# A nonpolar loop beside an acidic patch: designing a minibinder for sigma-70

How can a small protein cover a greasy loop and, right beside it, meet a cluster of carboxylates? Nonpolar side chains gain from being shielded from water, whereas charged ones pay for it unless they find a partner. That was the problem posed by this site on RNA polymerase subunit sigma-70.

The target sequence was: MQALPLTPLDPLAAVAPEVGHLQRLLDVYGPLLTDHQREACRLRLDEDWSYTELAETFGCTRSGAYDLIRRAFTQLEHYEQRLGHAAELARRDAVEAGLRGRLSRLSAGRV

The starting binder, a 74-residue minibinder, was: SILDSYQLSEEDEELFRQMREAGVSDETIKEKRRQMKYAALILGDKYAVREVRSKAKGILREGEKAKEKAAEAA

The two are predicted to dock like this:
Amino acid sequence: MQALPLTPLDPLAAVAPEVGHLQRLLDVYGPLLTDHQREACRLRLDEDWSYTELAETFGCTRSGAYDLIRRAFTQLEHYEQRLGHAAELARRDAVEAGLRGRLSRLSAGRV
Amino acid sequence: SILDSYQLSEEDEELFRQMREAGVSDETIKEKRRQMKYAALILGDKYAVREVRSKAKGILREGEKAKEKAAEAA
Repeated sequence: MQALPLTPLDPLAAVAPEVGHLQRLLDVYGPLLTDHQREACRLRLDEDWSYTELAETFGCTRSGAYDLIRRAFTQLEHYEQRLGHAAELARRDAVEAGLRGRLSRLSAGRV
Repeated sequence: SILDSYQLSEEDEELFRQMREAGVSDETIKEKRRQMKYAALILGDKYAVREVRSKAKGILREGEKAKEKAAEAA
């Protein structure tokens, strides 16, 4: 059985799609987390720290670091389920970015 | 192409220079730079950029650990 040809030119195919979403949730709802939870999330999401690195820094087991992050992500998603602010902002940002990209390409391509 | 002419911030270009100093391959650095440019210019999505930046920082840190470990073994 042959695999179908891949659609060309998605350079983000190797990037985990959940990270950008959680980074937005952290920006929007991070103030509702404890300082401890917020810093752990920042290191995991913005610095790509492994659970082993988190465990070493926070003085817990790797499983403990995983549970800390899992609970914090679950809280962030819970806030989003109730409030929906991050999804709305993402929708507005995408529309705005599309318009800016078109204006930039049109300006660059003018004869 | 339009991606080739797009310039990233000095901070992000410094990150890529640090990756090279840490021994990260030119192929990997080129891939992350291209992904970041695509996220910034074509998608216009600051969280997609932030995600690529985060992964690049992780790759840099692994490169630094490997370099430090090699120096200790010498």

All structures and binding outcomes here were computed rather than measured.

At the start, the binder's helix 2 lay against the target's loop around Pro11. Its helix 3 ran past the target's Val19, Gln23 and Asp27 to the acidic Asp46, Glu47, Asp48 and Glu53. Each step made one or two substitutions in the parent sequence, meaning the best design up to that point.

## Helix 3 along the target

The first variant was built by changing Ser54 to Ala and Glu62 to Arg. Toward the target, it was predicted to be the stronger binder. Ser54 had hydrogen-bonded to the backbone of the target's Leu45 and Asp48, while alanine kept only the packing against its Asp46. Glu62 had sat near a like charge, the target's Glu53, whereas arginine formed a salt bridge with the target's Asp48.

Trading repulsion for attraction plausibly helped, as might alanine's preference for helices, but neither substitution was tested alone. Both were carried forward, despite a lost salt bridge between binder Lys57 and target Glu47.

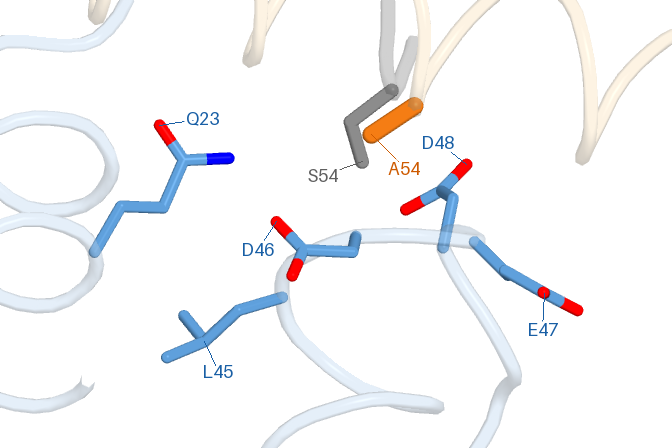
Ser54 to Ala near the target's Leu45, Asp46 and Asp48, with the old side chain in gray, the new one in orange and target residues in blue. Each close-up shows one of several predicted models, with close polar atoms joined by dashes; the description keeps to bonds found in a majority of the models.

With Ala54 changed to Leu, the target was expected to find the binder a far looser partner. Alanine had rested against the target's Asp46, but with leucine the complex could not be placed with confidence, leaving no contacts to interpret. A bulky side chain may simply not have fitted. Alanine stayed.

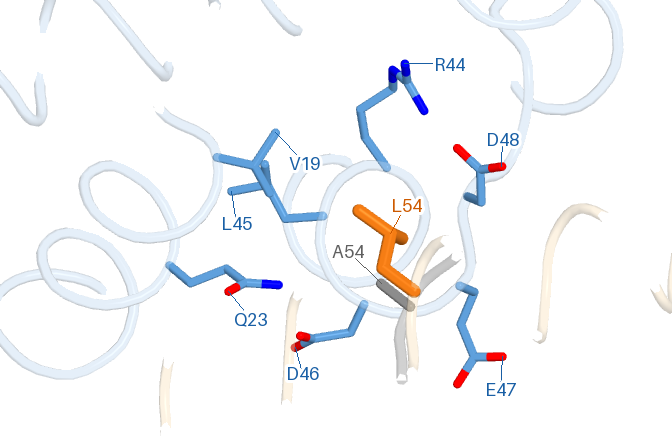
Ala54 to Leu, shown with the target's Leu45, Asp46, Glu47 and Asp48.

Next came Glu51 to Gln, and this variant was predicted to bind more strongly than the parent sequence. Both side chains touched the target's Val15 and Val19 and hydrogen-bonded to its Ala16 backbone. Binder Gln35 also gained a hydrogen bond to the target's Pro11 backbone and contact with its Leu12. A neutral amide probably cost less than a carboxylate to bury among valines, and it could donate a hydrogen bond. Gln51 was kept.

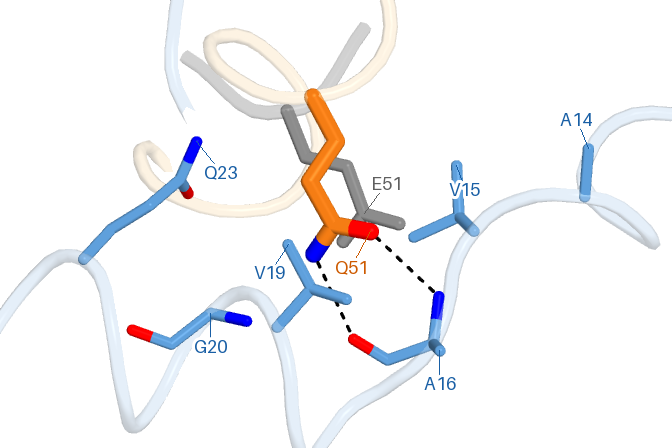
Glu51 to Gln beside the target's Val15, Ala16 and Val19.

## Helix 2 and the loop around Pro11

Changing Lys30 to Arg and Arg34 to Phe was predicted to make the binder hold the target more strongly. Neither original residue had made a lasting contact, nor did Arg30, but Phe34 settled against the target's Leu9 and Pro11. Binder Gln35 moved its hydrogen bond to the backbone of the target's Asp10, and both Gln35 and Tyr38 let go of the target's Leu12.

An aromatic ring suits leucine and proline, making Phe34 the likelier contributor, though it was not isolated. Both substitutions entered the parent sequence.

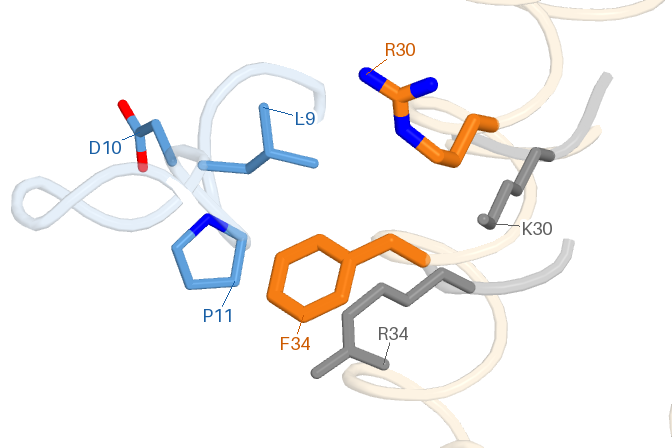
Arg34 to Phe and Lys30 to Arg, with the target's Leu9, Asp10 and Pro11.

For Tyr38 to Phe combined with Lys55 to Glu, the computed result was a large loss relative to the parent sequence. Phenylalanine kept tyrosine's contact with the target's Pro11 and reached its Leu12, although the binder's Gln35 lost its hydrogen bond. Lys55 had formed a salt bridge with the target's Asp48, whereas glutamate only grazed that residue and Ala14. Reversing a charge beside an aspartate seemed the likelier cause, but the two effects could not be separated. The pair was dropped.

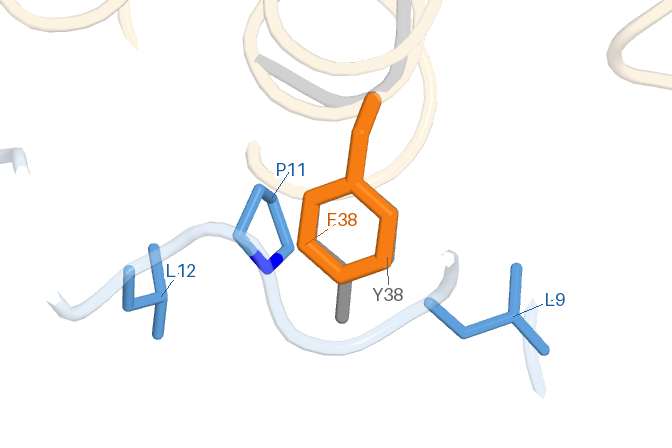
Tyr38 to Phe near the target's Leu9, Pro11 and Leu12, with the old binder laid onto the new pose.

## The acidic rim and the nonpolar surface

The Lys65 to Trp variant was predicted to be neither appreciably stronger nor weaker than the parent sequence. Lysine's salt bridge to the target's Glu53 disappeared, and tryptophan found no steady partner. That ion pair apparently contributed little, perhaps because water competed for it. Lys65 remained.

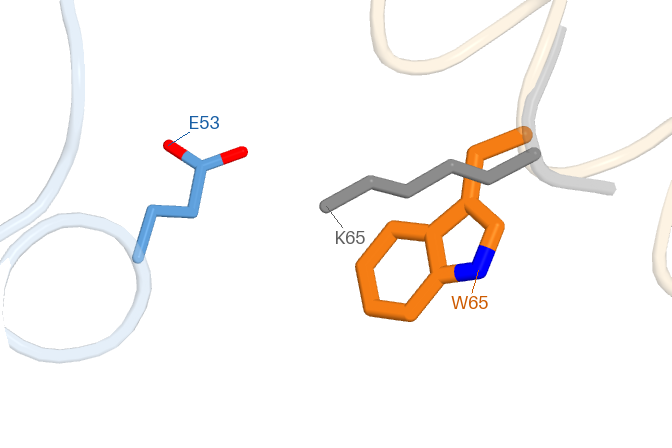
Lys65 to Trp, shown with the target's Glu53.

With Gln51 returned to Glu, the target was expected to find a much looser partner. Glutamate still touched the target's Val15 and Val19, but the hydrogen bond to its Ala16 backbone went and the pose shifted. Binder Tyr47 and Arg61 gained packing against target Asp27 and Glu53, respectively, while binder Phe34 left the target's Leu9 and Gln35 lost its hold on the loop. The comparison had now favored the amide in both directions, consistent with a penalty for burying charge here. Gln51 stayed.

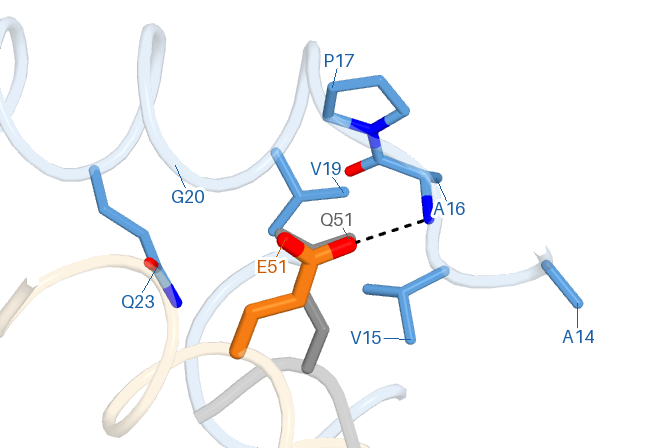
Gln51 to Glu among the target's Val15, Ala16 and Val19.

When Leu43 was changed to Trp, the variant was modelled as binding less strongly than the parent sequence. Leucine had touched the target's Leu12, and tryptophan spread onto its Pro11 and Val15 as well. However, binder Gln35 lost its hydrogen bond to the target's Asp10. The large indole may have nudged the loop out of its fit, and it was not kept.

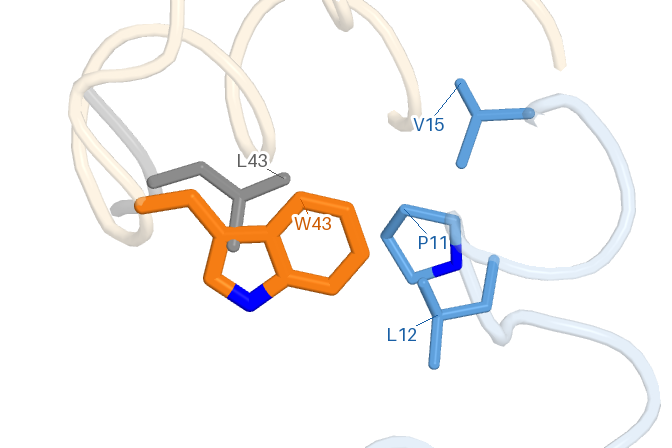
Leu43 to Trp against the target's Pro11, Leu12 and Val15.

## Side chains along helices 2 and 3

Changing Tyr38 to Arg and Glu68 to Lys was predicted to weaken binding. Arginine did not maintain tyrosine's packing on the target's Pro11, and position 68 made no stable contact with either charge. Binder Phe34, Gln35 and Leu43 lost their respective contacts with target Leu9, Asp10 and Leu12. That pattern pointed toward position 38, although this step alone could not establish it. Neither substitution was retained.

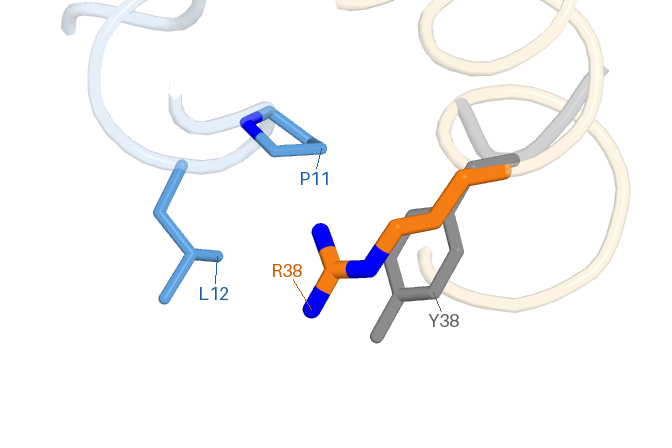
Tyr38 to Arg near the target's Pro11 and Leu12.

For Ala54 to Gln together with Gly58 to Ser, the predicted result was a large loss. Alanine had touched the target's Asp46 and Glu47, while glutamine contacted the whole stretch from Leu45 to Asp48 and hydrogen-bonded to the Leu45 backbone. Serine pressed on the target's Asp48, which glycine had only brushed.

Meanwhile, binder Arg62 lost its salt bridge to that aspartate, and binder Lys55 stopped packing against it. Crowding would fit both this result and the earlier leucine, though either substitution could have been responsible. Both were discarded.

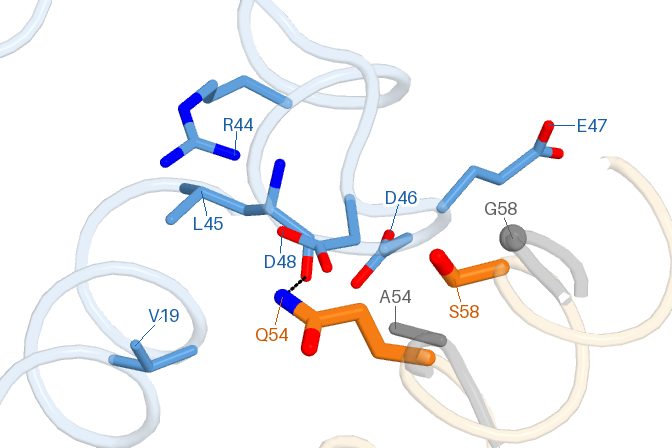
Ala54 to Gln and Gly58 to Ser along the target's Leu45, Asp46, Glu47 and Asp48.

The Arg61 to Phe variant came out about level with the parent sequence in predicted binding. Arginine had hydrogen-bonded to the backbone of the target's Glu47 and Asp48, packed on its Trp49 and paired with its Glu53. Phenylalanine simply lay against Trp49 and Glu53.

The neighbors may have compensated: binder Gly58 and Arg62 gained hydrogen bonds to the backbone of target Glu47 and Asp48, respectively, and binder Lys65 switched from target Glu53 to Glu56. Arg61 was retained.

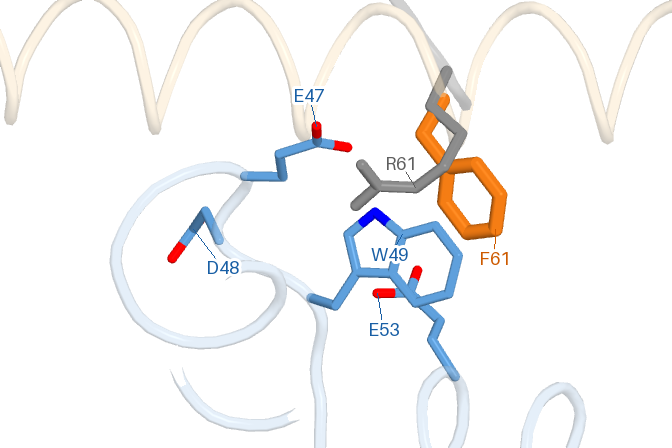
Arg61 to Phe beside the target's Glu47, Asp48, Trp49 and Glu53.

With Tyr38 changed to Arg on its own, the target was expected to find a looser partner. Position 38 again lost the target's Pro11. Binder Phe34 came away from the target's Leu9 and Pro11, and binder Gln35 lost its hydrogen bond. This substitution was therefore enough to lower predicted binding without the change at position 68, probably because a flexible, charged side chain covered proline poorly. Tyr38 stayed.

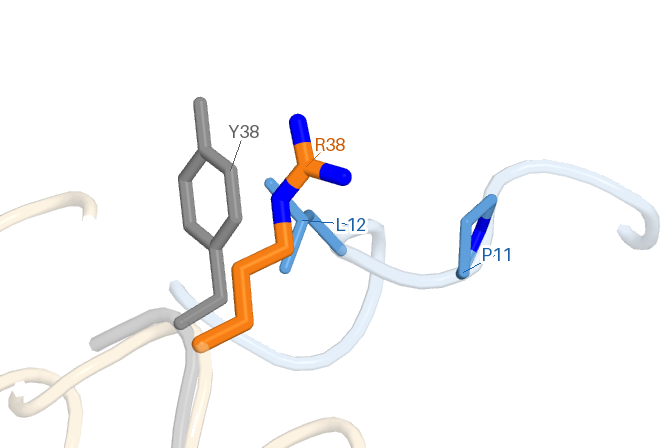
The single substitution Tyr38 to Arg, with the target's Pro11 and Leu12.

When Tyr47 was changed to Gly, the variant was predicted to bind about as strongly as the parent sequence. Tyrosine had packed against the target's Gly20, Gln23 and Arg24 and hydrogen-bonded to its Asp27. Glycine hardly reached Gln23, and binder Leu43 also lost the target's Leu12. The contacts did not explain why so much could go at no evident cost. With no gain, Tyr47 remained.

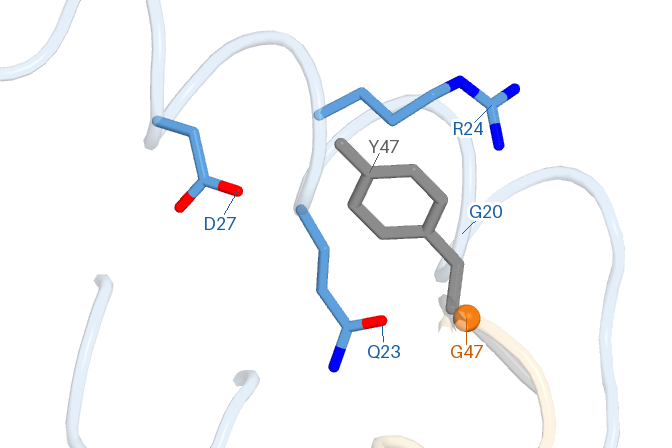
Tyr47 to Gly opposite the target's Gly20, Gln23, Arg24 and Asp27.

Changing Tyr38 to Ala was predicted to make the binder hold less strongly. Alanine made no lasting contact with the target's Pro11. Binder Leu43 picked up the target's Val15, but Phe34 and Gln35 again lost target Leu9 and Asp10. Since a small neutral residue also fell short, arginine's charge was probably not the whole explanation. The ring itself seemed to help seat helix 2, and tyrosine was kept.

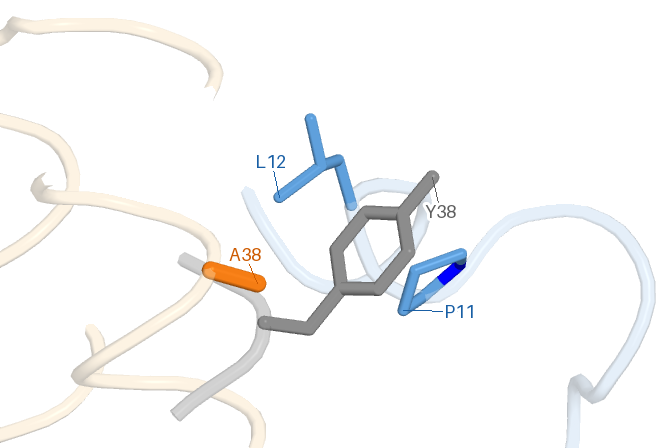
Tyr38 to Ala near the target's Pro11 and Leu12.

For Leu43 to Phe with Arg50 to Lys, the computed result was rough parity with the parent sequence. Phenylalanine touched the target's Leu12, as leucine had. Lysine preserved arginine's salt bridges to the target's Asp27 and Asp46 but gave up packing on its Gln23. Small gains appeared elsewhere, including a salt bridge from binder Lys57 to target Glu47. Each substitution conserved the chemistry of its position, which may explain the tolerance. Neither was carried forward.

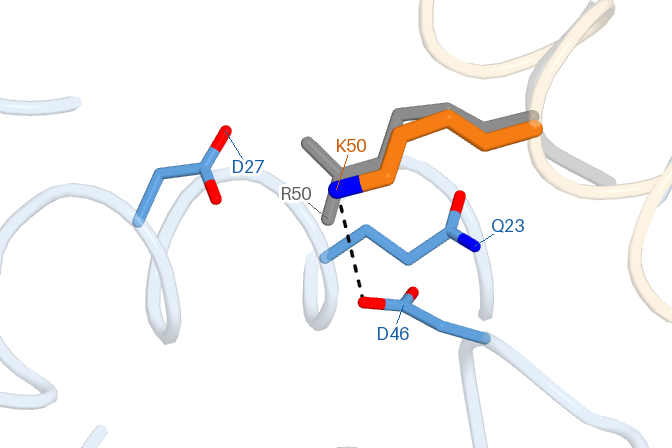
Arg50 to Lys, with the target's Gln23, Asp27 and Asp46.

A variant was built with Phe34 changed to Lys and Lys55 to Trp, and it was predicted to be the weaker binder. Lysine did not take over the ring's contacts with the target's Leu9 and Pro11. Tryptophan lay against the target's Ala14 and Val15, abandoning the salt bridge to its Asp48. Binder Gln35 and Tyr38 reached the target's Leu12, but Gln35 lost its hydrogen bond and binder Ala48 left the target's Val15. Either substitution could have caused the decline, and both were set aside.

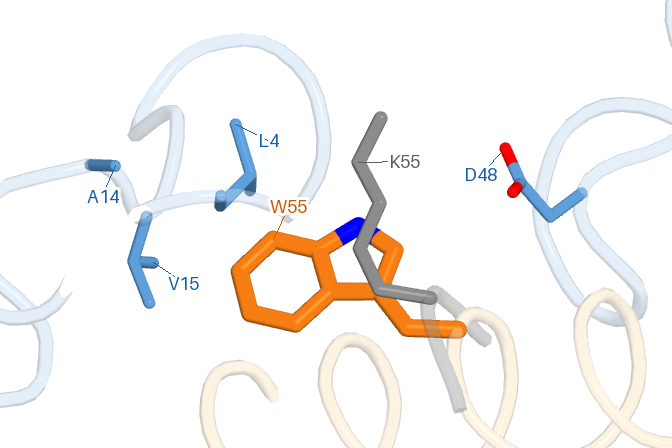
Lys55 to Trp among the target's Ala14, Val15 and Asp48.

## The interface as a whole

The best design was the one reached at the fourth step, carrying Arg30, Phe34, Gln51, Ala54 and Arg62. It was predicted to bind far better than the start, with a confidently modelled interface.

Its sequence was: SILDSYQLSEEDEELFRQMREAGVSDETIREKRFQMKYAALILGDKYAVRQVRAKAKGILRRGEKAKEKAAEAA

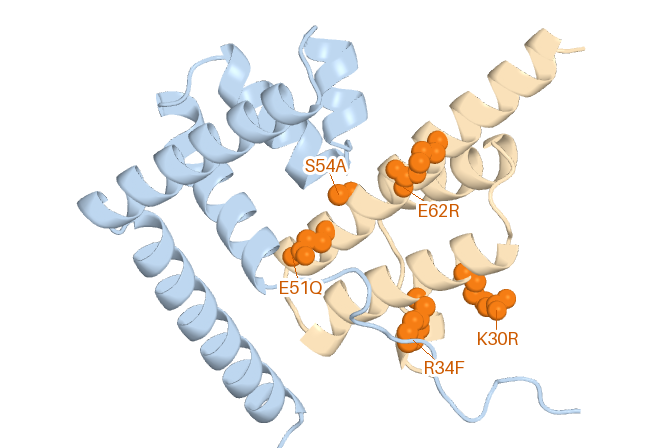
The whole final complex, with the target in pale blue, the binder in pale orange and the side chains that differ from the start as orange spheres.

So what did this target want? Against its Leu9 and Pro11, the predictions favored aromatic rings at binder positions 34 and 38, with the more direct evidence for Tyr38. Binder Gln35 bonded to the target's Asp10 backbone in the best design, a bond missing from many variants that fared worse. At binder position 51, they favored neutral glutamine between the target's valines, and at 54, a small side chain such as alanine.

Positive charges at binder positions 55 and 62 appeared to suit the target's Asp48, although both were changed only in pairs. Position 50 faced the target's Asp27 and Asp46 with either arginine or lysine. Binder Tyr47, Arg61 and Lys65 looked well connected, yet each could be replaced with little predicted effect.

The predictions argued against bulk at binder position 54, tryptophan at 43, glutamate at 51 and removing the ring at 38, and more tentatively against acids at 55 and 62. They favored matching each patch in size and charge over simply adding contacts.